Designing a minibinder against a DUF3310 domain-containing protein

The binder covers a mostly helical surface of its target, a DUF3310 domain-containing protein, where hydrophobic side chains lie among acidic and basic ones beside a short loop. All structures here are predicted, and every verdict on binding is computed from them rather than measured.

Target sequence: MIESSNVNHPKHYTQGGTEVIDVIEYLTSKYPPSIRYSLGNVIKYVCRAPYKGKEEEDLNKGHWYLNRSQSDITASVSKTTCSIPTFDMEAFIQDTAKGYREEQQPFFKSIMYMLDDTEGTPVFRILNLVERDLKALKIA

Starting binder, 68 residues: MPSPADLLDRVKREVKAILKRQGASDEQAERLVERVHERYGDLLLAILAADPANVVPARALFRAAIRP

In silico complex, binder last:
């Protein structure tokens, strides 16, 4: 199948060479290995949703993987580790948010900021807070 | 133990610092932060009053509400 290419439409929600896979690897590296696959899918679907014409479907998939992540956490006090991005995370967040309607953008940005800046908050609590914003994103 | 108002002041300082590292002037950062505070201050205080650990989501919401 020949897809509409990067000639007339931005591809992969990239800016300055930043790809979603790099963002996923950076963010998930802060979290326990047991949830990295599922959390990576959460990030993938929330970043992709406004760009593929199947927003509701993608947000629902992201939500399913978030519930999977919550189920796979085996210790209620697990904490994130530190990591440093090799790209401009703020620029990625602002650019990717532009695909959402204006009313949705704060919820998308909040999800990303919380995943990036946890301040030592236990992982299960971060995931619950992300879920609150994801629900708001789906309704807004 | 810091009050909700103290925690909100902390969040405001942190967001101003973030904005300045991203290129905002002191005056611009102050103006942007005060605009969010005027619109969302009561909600942010309620969030922080419910649980001081809510500083993380309060800061995320504050940052997400910044409009140039």

At the start, the binder's third helix makes much of the contact. Its Arg59 forms salt bridges with target Asp117 and Glu119, while Pro57, Arg63 and Ala64 rest against the target's helices. From the first helix, Arg10 pairs with target Glu119 and Gln22 hydrogen-bonds to target Glu90. Each round makes one or more replacements in the binder, always starting from the best design so far.

Round 1. Could you tell me whether p.Arg63Asn tends to improve or spoil binding? It is predicted to spoil it badly. In the third helix, binder Arg63 forms a salt bridge with target Glu90 and lies against target Tyr113. Asparagine is neutral and probably too short for either role, and the variant cannot be placed reliably on the target.

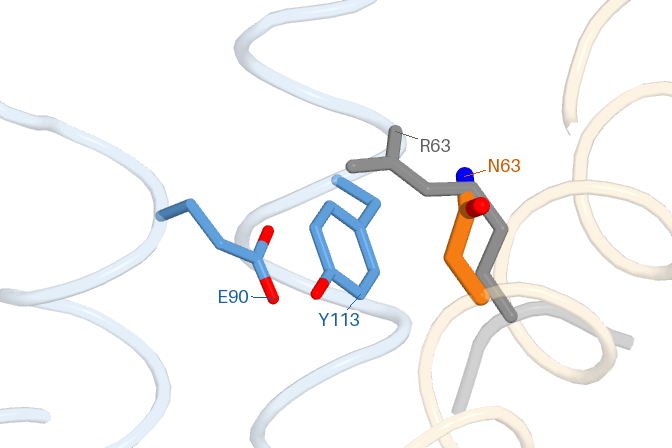
The p.Arg63Asn replacement beside target Glu90 and Tyr113, with the old side chain gray, the new one orange and target residues blue. In every panel, a dashed line is a polar contact in that particular model; the description keeps to bonds found in a majority of the models.

Round 2. If a variant with p.Arg10His, p.Arg59Asp and p.Leu61Asp were made, would it lose grip? Yes, its predicted grip loosens greatly, and no dependable binding position emerges. Both replaced arginines pair with the target's acidic loop, while third-helix Leu61 grazes target Ser110. Binder Asp59 may be repelled by target Asp117 and Glu119, though the three replacements cannot be judged separately.

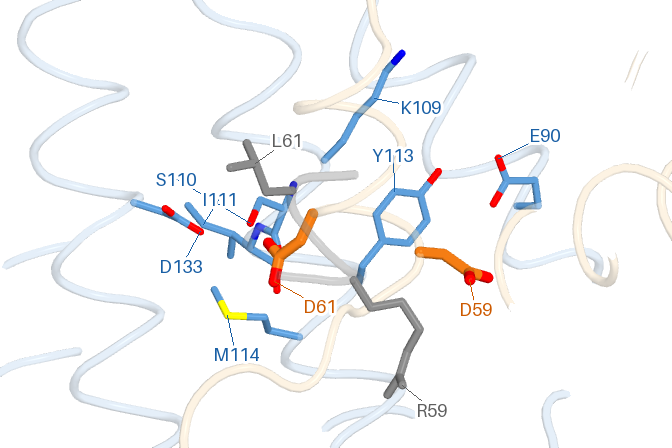
The p.Arg59Asp and p.Leu61Asp replacements, overlaid on the earlier pose near target Ser110, Tyr113 and Met114.

Round 3. Would p.Pro57Asn with p.Arg63Gln be preferred over the best design so far? No, the starting design is predicted to bind far better. Its Pro57 rests on target Leu129 and its Arg63 pairs with target Glu90, whereas the variant's placement is uncertain. Neutral amides plausibly suit neither the hydrophobic contact nor the charged one.

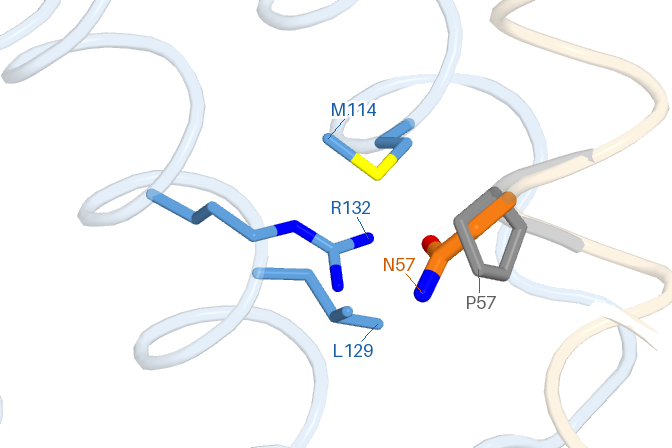
The p.Pro57Asn replacement, overlaid on the earlier pose near target Met114, Leu129 and Arg132.

Round 4. Briefly, if you would be so kind, what is the expected effect of p.Gln22Ile, p.Ala60Ile and p.Arg63Glu? They are expected to diminish binding greatly, and no convincing complex forms. Target Glu90 loses its hydrogen-bond partner, binder Gln22, and would face a like charge at binder position 63. Isoleucine may also crowd the spot where third-helix Ala60 skims target Ser110, Tyr113 and Met114.

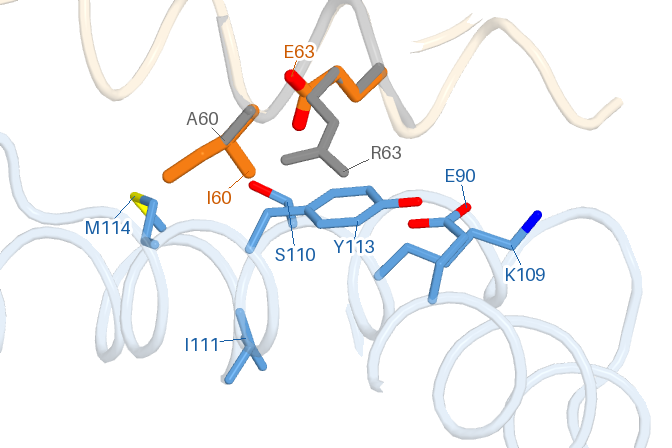
The p.Ala60Ile and p.Arg63Glu replacements, overlaid on the earlier pose near target Glu90, Ser110 and Tyr113.

Round 5. Do p.Pro57Phe, p.Ala60Thr and p.Ala64Thr together improve or spoil binding? They are predicted to spoil it severely, leaving the binder without a trustworthy position. All three sit in the third helix, where Ala64 nestles against target Pro106, Lys109 and Ser110. Branched threonines may not fit where alanines approach so closely, but this round cannot assign the blame.

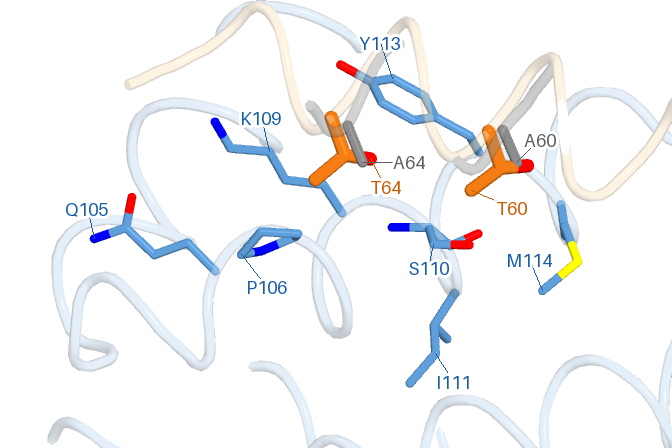
The p.Ala64Thr and p.Ala60Thr replacements, overlaid on the earlier pose near target Pro106, Lys109 and Ser110.

Round 6. Would the binder lose grip with p.Pro57Phe and p.Arg67Thr? No, its predicted grip tightens, and both replacements are carried forward. Where proline meets target Leu129, the larger Phe57 ring also reaches target Met114, Arg132 and Asp133. Further along the third helix, Thr67 makes no lasting contact but removes a positive charge from beside target Lys109. Binder Ala53 also settles against target Arg125, and binder Val56 against target Asp117 and Ile126. Fuller packing and reduced repulsion may both help, and the threonines now look the likelier problem in round 5.

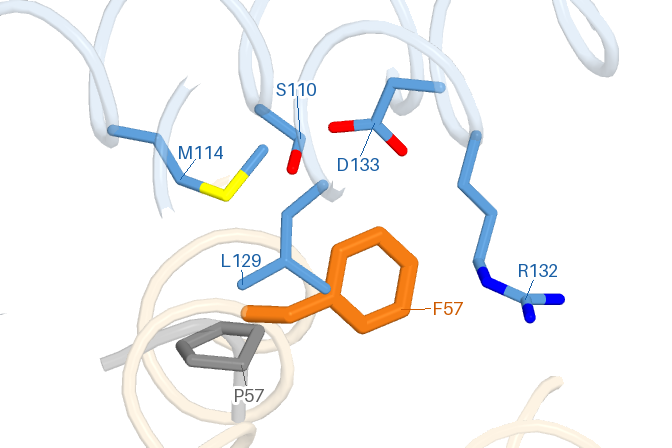
The p.Pro57Phe replacement among target Met114, Leu129, Arg132 and Asp133.

Round 7. Would p.Ala60Ser with p.Arg63Tyr be preferred for engaging the target? No, the best design so far is predicted to bind far better. The variant finds no reliable seat. Tyrosine cannot reproduce the salt bridge from binder Arg63 to target Glu90, and serine adds a hydroxyl where binder Ala60 fits against target Ser110, so either could be responsible.

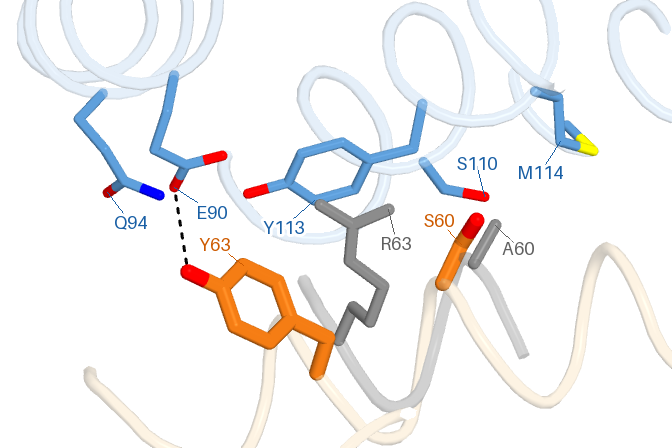
The p.Arg63Tyr and p.Ala60Ser replacements beside target Glu90, Ser110 and Tyr113.

Round 8. What should I expect from p.Asp51Gln with p.Ala64Gln? Binding is expected to diminish sharply, with the complex left ill defined. The binder's loop residue Asp51 gives up the charge that pairs with target Arg125. Meanwhile, glutamine may be too large for the space that binder Ala64 occupies against target Pro106, Lys109, Ser110 and Tyr113.

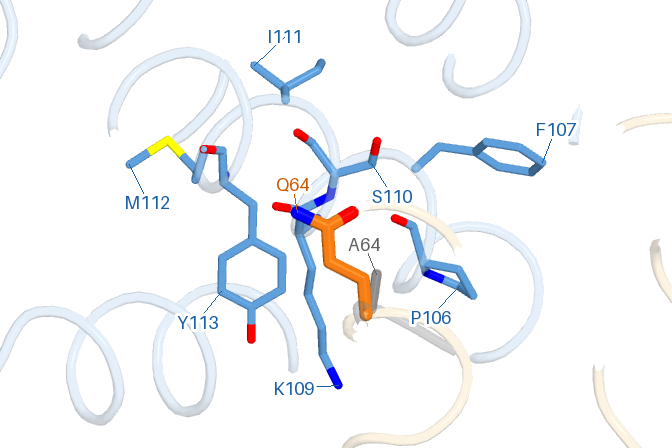
The p.Ala64Gln replacement, overlaid on the earlier pose near target Pro106, Lys109, Ser110 and Tyr113.

Round 9. May I ask whether p.Asp51Ala with p.Arg63Tyr improves or spoils binding? The pair is predicted to spoil it badly, and no credible arrangement appears. The binder loses its charged partners for target Arg125 and Glu90 at once. Their shares are unclear, although round 1 suggests that losing binder Arg63 could be enough.

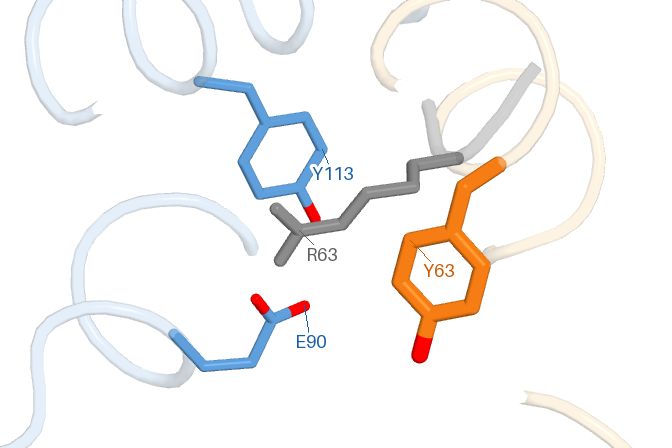
The p.Arg63Tyr replacement, overlaid on the earlier pose near target Glu90 and Tyr113.

Round 10. If the p.Tyr40Phe variant were made, would it lose grip? Yes, its modelled grip loosens greatly, and its position becomes uncertain. Binder Tyr40, in the second helix, has no persistent contact with the target, so the contacts do not explain why removing its hydroxyl costs so much.

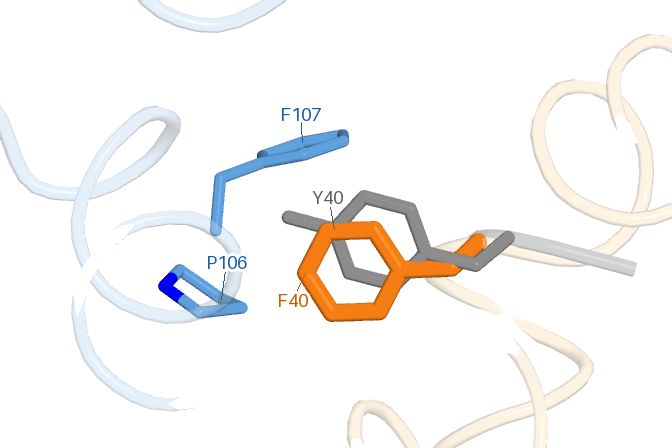
The p.Tyr40Phe replacement with target Pro106 and Phe107.

Round 11. Would p.Ala50Glu be preferred over the best design so far? Yes, it is predicted to bind better, and it is kept. Second-helix Ala50 makes no regular contact, but glutamate reaches target Arg132 and forms a salt bridge. That new pairing apparently outweighs the loss of packing between binder Val56 and target Asp117.

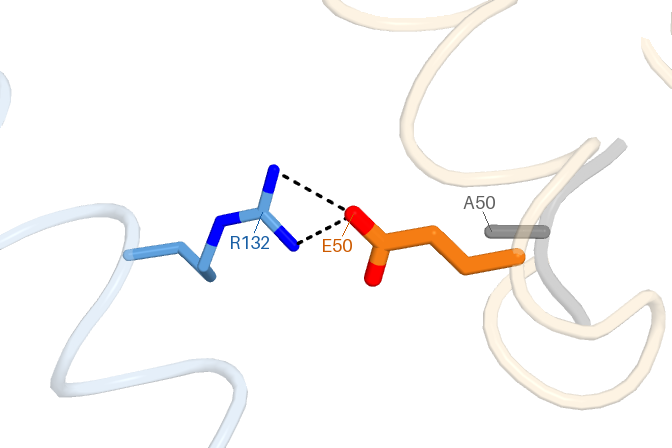
The p.Ala50Glu replacement with target Arg132.

Round 12. In short, what is the expected effect of p.Leu43Gln with p.Glu50Asp? They are expected to diminish binding. Aspartate keeps the charge but loses the bridge to target Arg132, probably because it is one carbon shorter. Also in the second helix, Gln43 loses leucine's faint contact with target Phe107. Contacts shift elsewhere too: binder Leu61 leaves target Pro106 and Phe107, while binder Arg10 regains a bridge to target Glu119 that had lapsed.

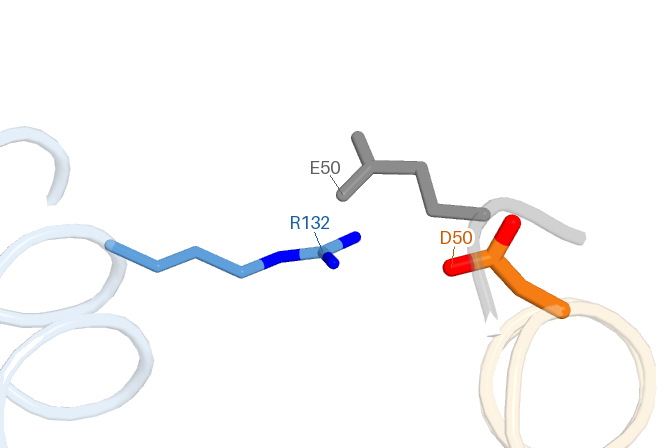
The p.Glu50Asp replacement with target Arg132.

Round 13. Do p.Arg39His, p.Asn54Glu and p.Val56Asn tend to improve or spoil binding? They are predicted to spoil it severely, with no settled placement. In the binder's loop, Asn54 hydrogen-bonds to target Arg125 and leans on target Leu129. Second-helix Arg39 only brushes target Glu103, as third-helix Val56 does target Asp117, Thr121 and Leu129. Added polarity near that leucine may be unfavorable, but no single cause is isolated.

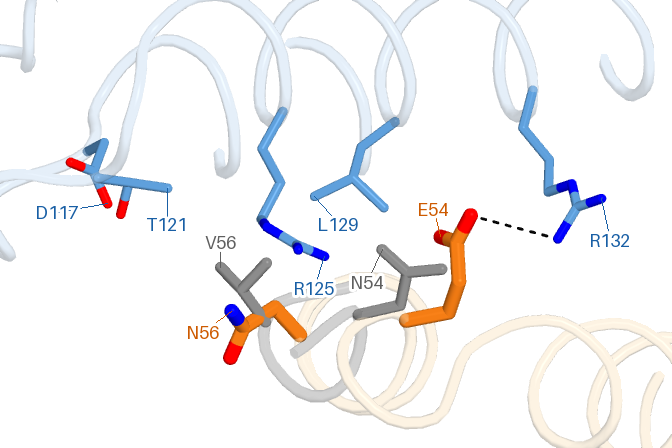
The p.Asn54Glu and p.Val56Asn replacements near target Asp117, Thr121, Arg125 and Leu129.

Round 14. Would p.Ala53Phe with p.Asn54Met loosen the binder's grip? Yes, the predicted loss is large. In the binder's loop, Phe53 extends alanine's contact with target Arg125 to Thr121 and Pro122, while Met54 stays on target Leu129 but loses the hydrogen bond to Arg125. The bridge from binder Glu50 to target Arg132 also disappears. The added packing seems not to repay these lost polar contacts.

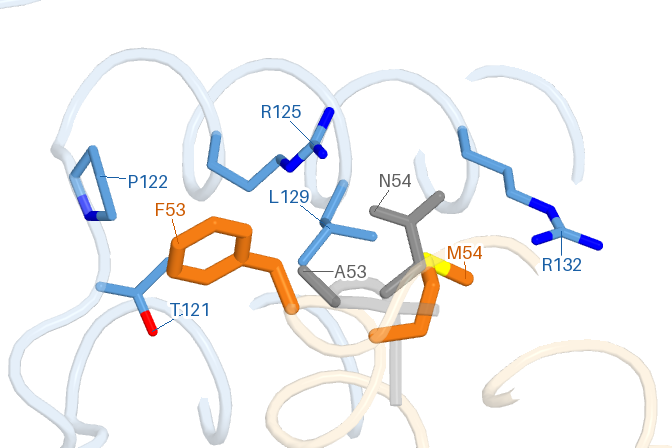
The p.Ala53Phe and p.Asn54Met replacements near target Thr121, Pro122, Arg125 and Leu129.

Round 15. Would a variant with p.Ala53Glu, p.Val56Ile and p.Pro68Gln be preferred? Yes, it is predicted to bind far better, and all three are carried forward. Where valine makes only glancing contact, binder Ile56 fits against target Met114, Asp117, Glu119, Thr121 and Ile126. Binder Glu53 still rests on target Arg125, with a complementary charge but no salt bridge, and the binder's last residue trades a faint touch on target Gln94 for packing against Pro106. Binder Arg10 again pairs with target Glu119, though some packing is lost elsewhere. Better filling by isoleucine is a plausible reason, but the credit belongs to the set.

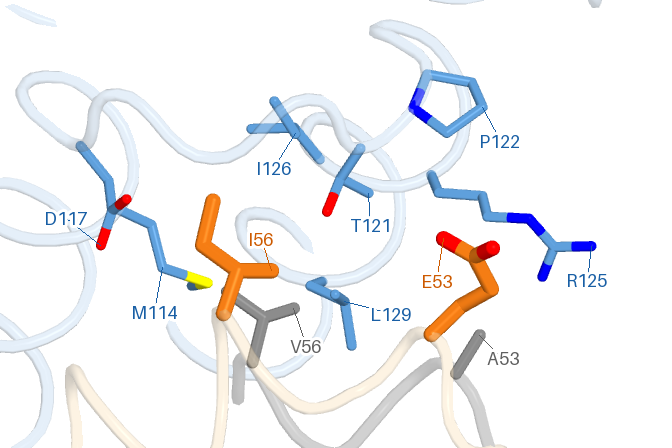
The p.Val56Ile and p.Ala53Glu replacements among target Met114, Asp117, Thr121, Arg125 and Ile126.

Round 16. What effect, please, is expected of p.Ile56Arg, p.Ala64Asp and p.Thr67Asn? They are expected to diminish binding greatly, and the binder cannot be positioned with confidence. Charges replace its snugly packed Ile56 and Ala64, where burying them is probably costly. Binder Thr67, which by now hydrogen-bonds to target Gln94 and Lys109, is given up as well.

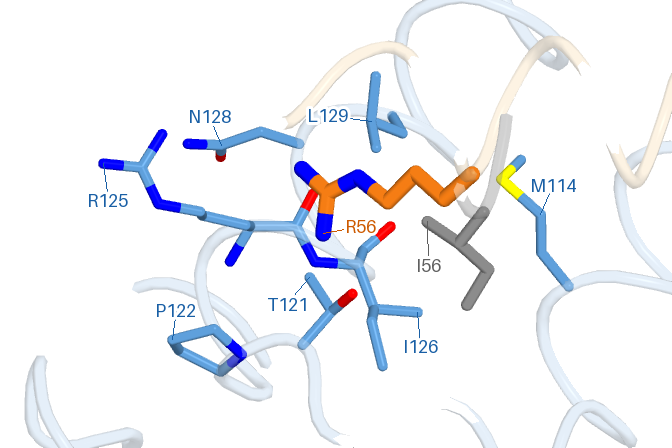
The p.Ile56Arg replacement, overlaid on the earlier pose near target Met114, Thr121, Arg125 and Ile126.

Round 17. Could you say whether p.Phe57Gly, p.Ala60Thr and p.Leu61Gln improve or spoil binding? They are predicted to spoil it badly, yielding no dependable complex. Glycine removes the ring covering target Met114, Leu129 and Arg132 and may destabilize the third helix. Binder Ala60 sits against target Ser110 and binder Leu61 grazes it, so added bulk and polarity there could contribute.

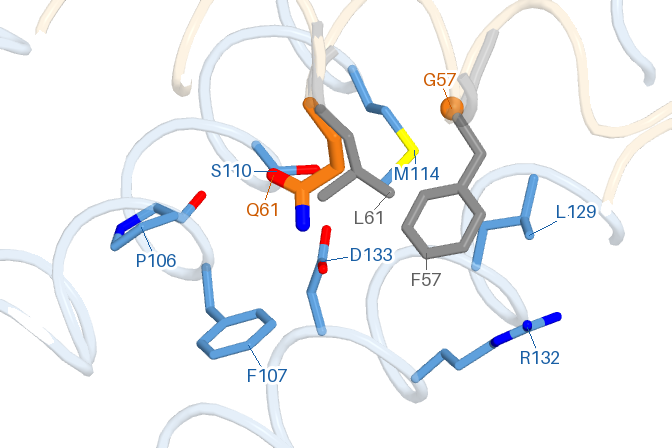
The p.Phe57Gly and p.Leu61Gln replacements, overlaid on the earlier pose near target Ser110, Met114, Leu129 and Arg132.

The best design overall comes from round 15 and is predicted to bind far better than the start. It carries p.Ala50Glu, p.Ala53Glu, p.Val56Ile, p.Pro57Phe, p.Arg67Thr and p.Pro68Gln.

Final binder: MPSPADLLDRVKREVKAILKRQGASDEQAERLVERVHERYGDLLLAILAEDPENVIFARALFRAAITQ

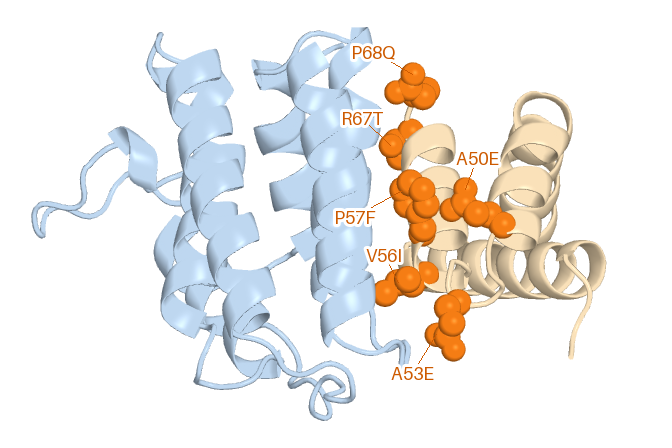
The whole final complex, with the target pale blue, the binder pale orange and side chains that differ from the start as orange spheres.

What does this target want from a binder? The predictions favor a third helix with substantial hydrophobic side chains, Ile56 and Phe57, over target Met114, Ile126 and Leu129, and small alanines at binder positions 60 and 64 beside target Pro106, Lys109 and Ser110. Around that core they favor matched charges: binder Arg63 for target Glu90, binder Arg59 and Arg10 for the acidic loop, binder Asp51 for target Arg125, and binder Glu50, with its full reach, for target Arg132. Neutral, polar Thr67 and Gln68 suit the binder's end.

The predictions disfavor replacing binder Arg63 or, for unexplained reasons, removing the hydroxyl of binder Tyr40. With less certainty, because these replacements come in groups, they also argue against enlarging the two alanines, putting polar or charged side chains into the hydrophobic core, and trading the binder loop's polar contacts for bulk.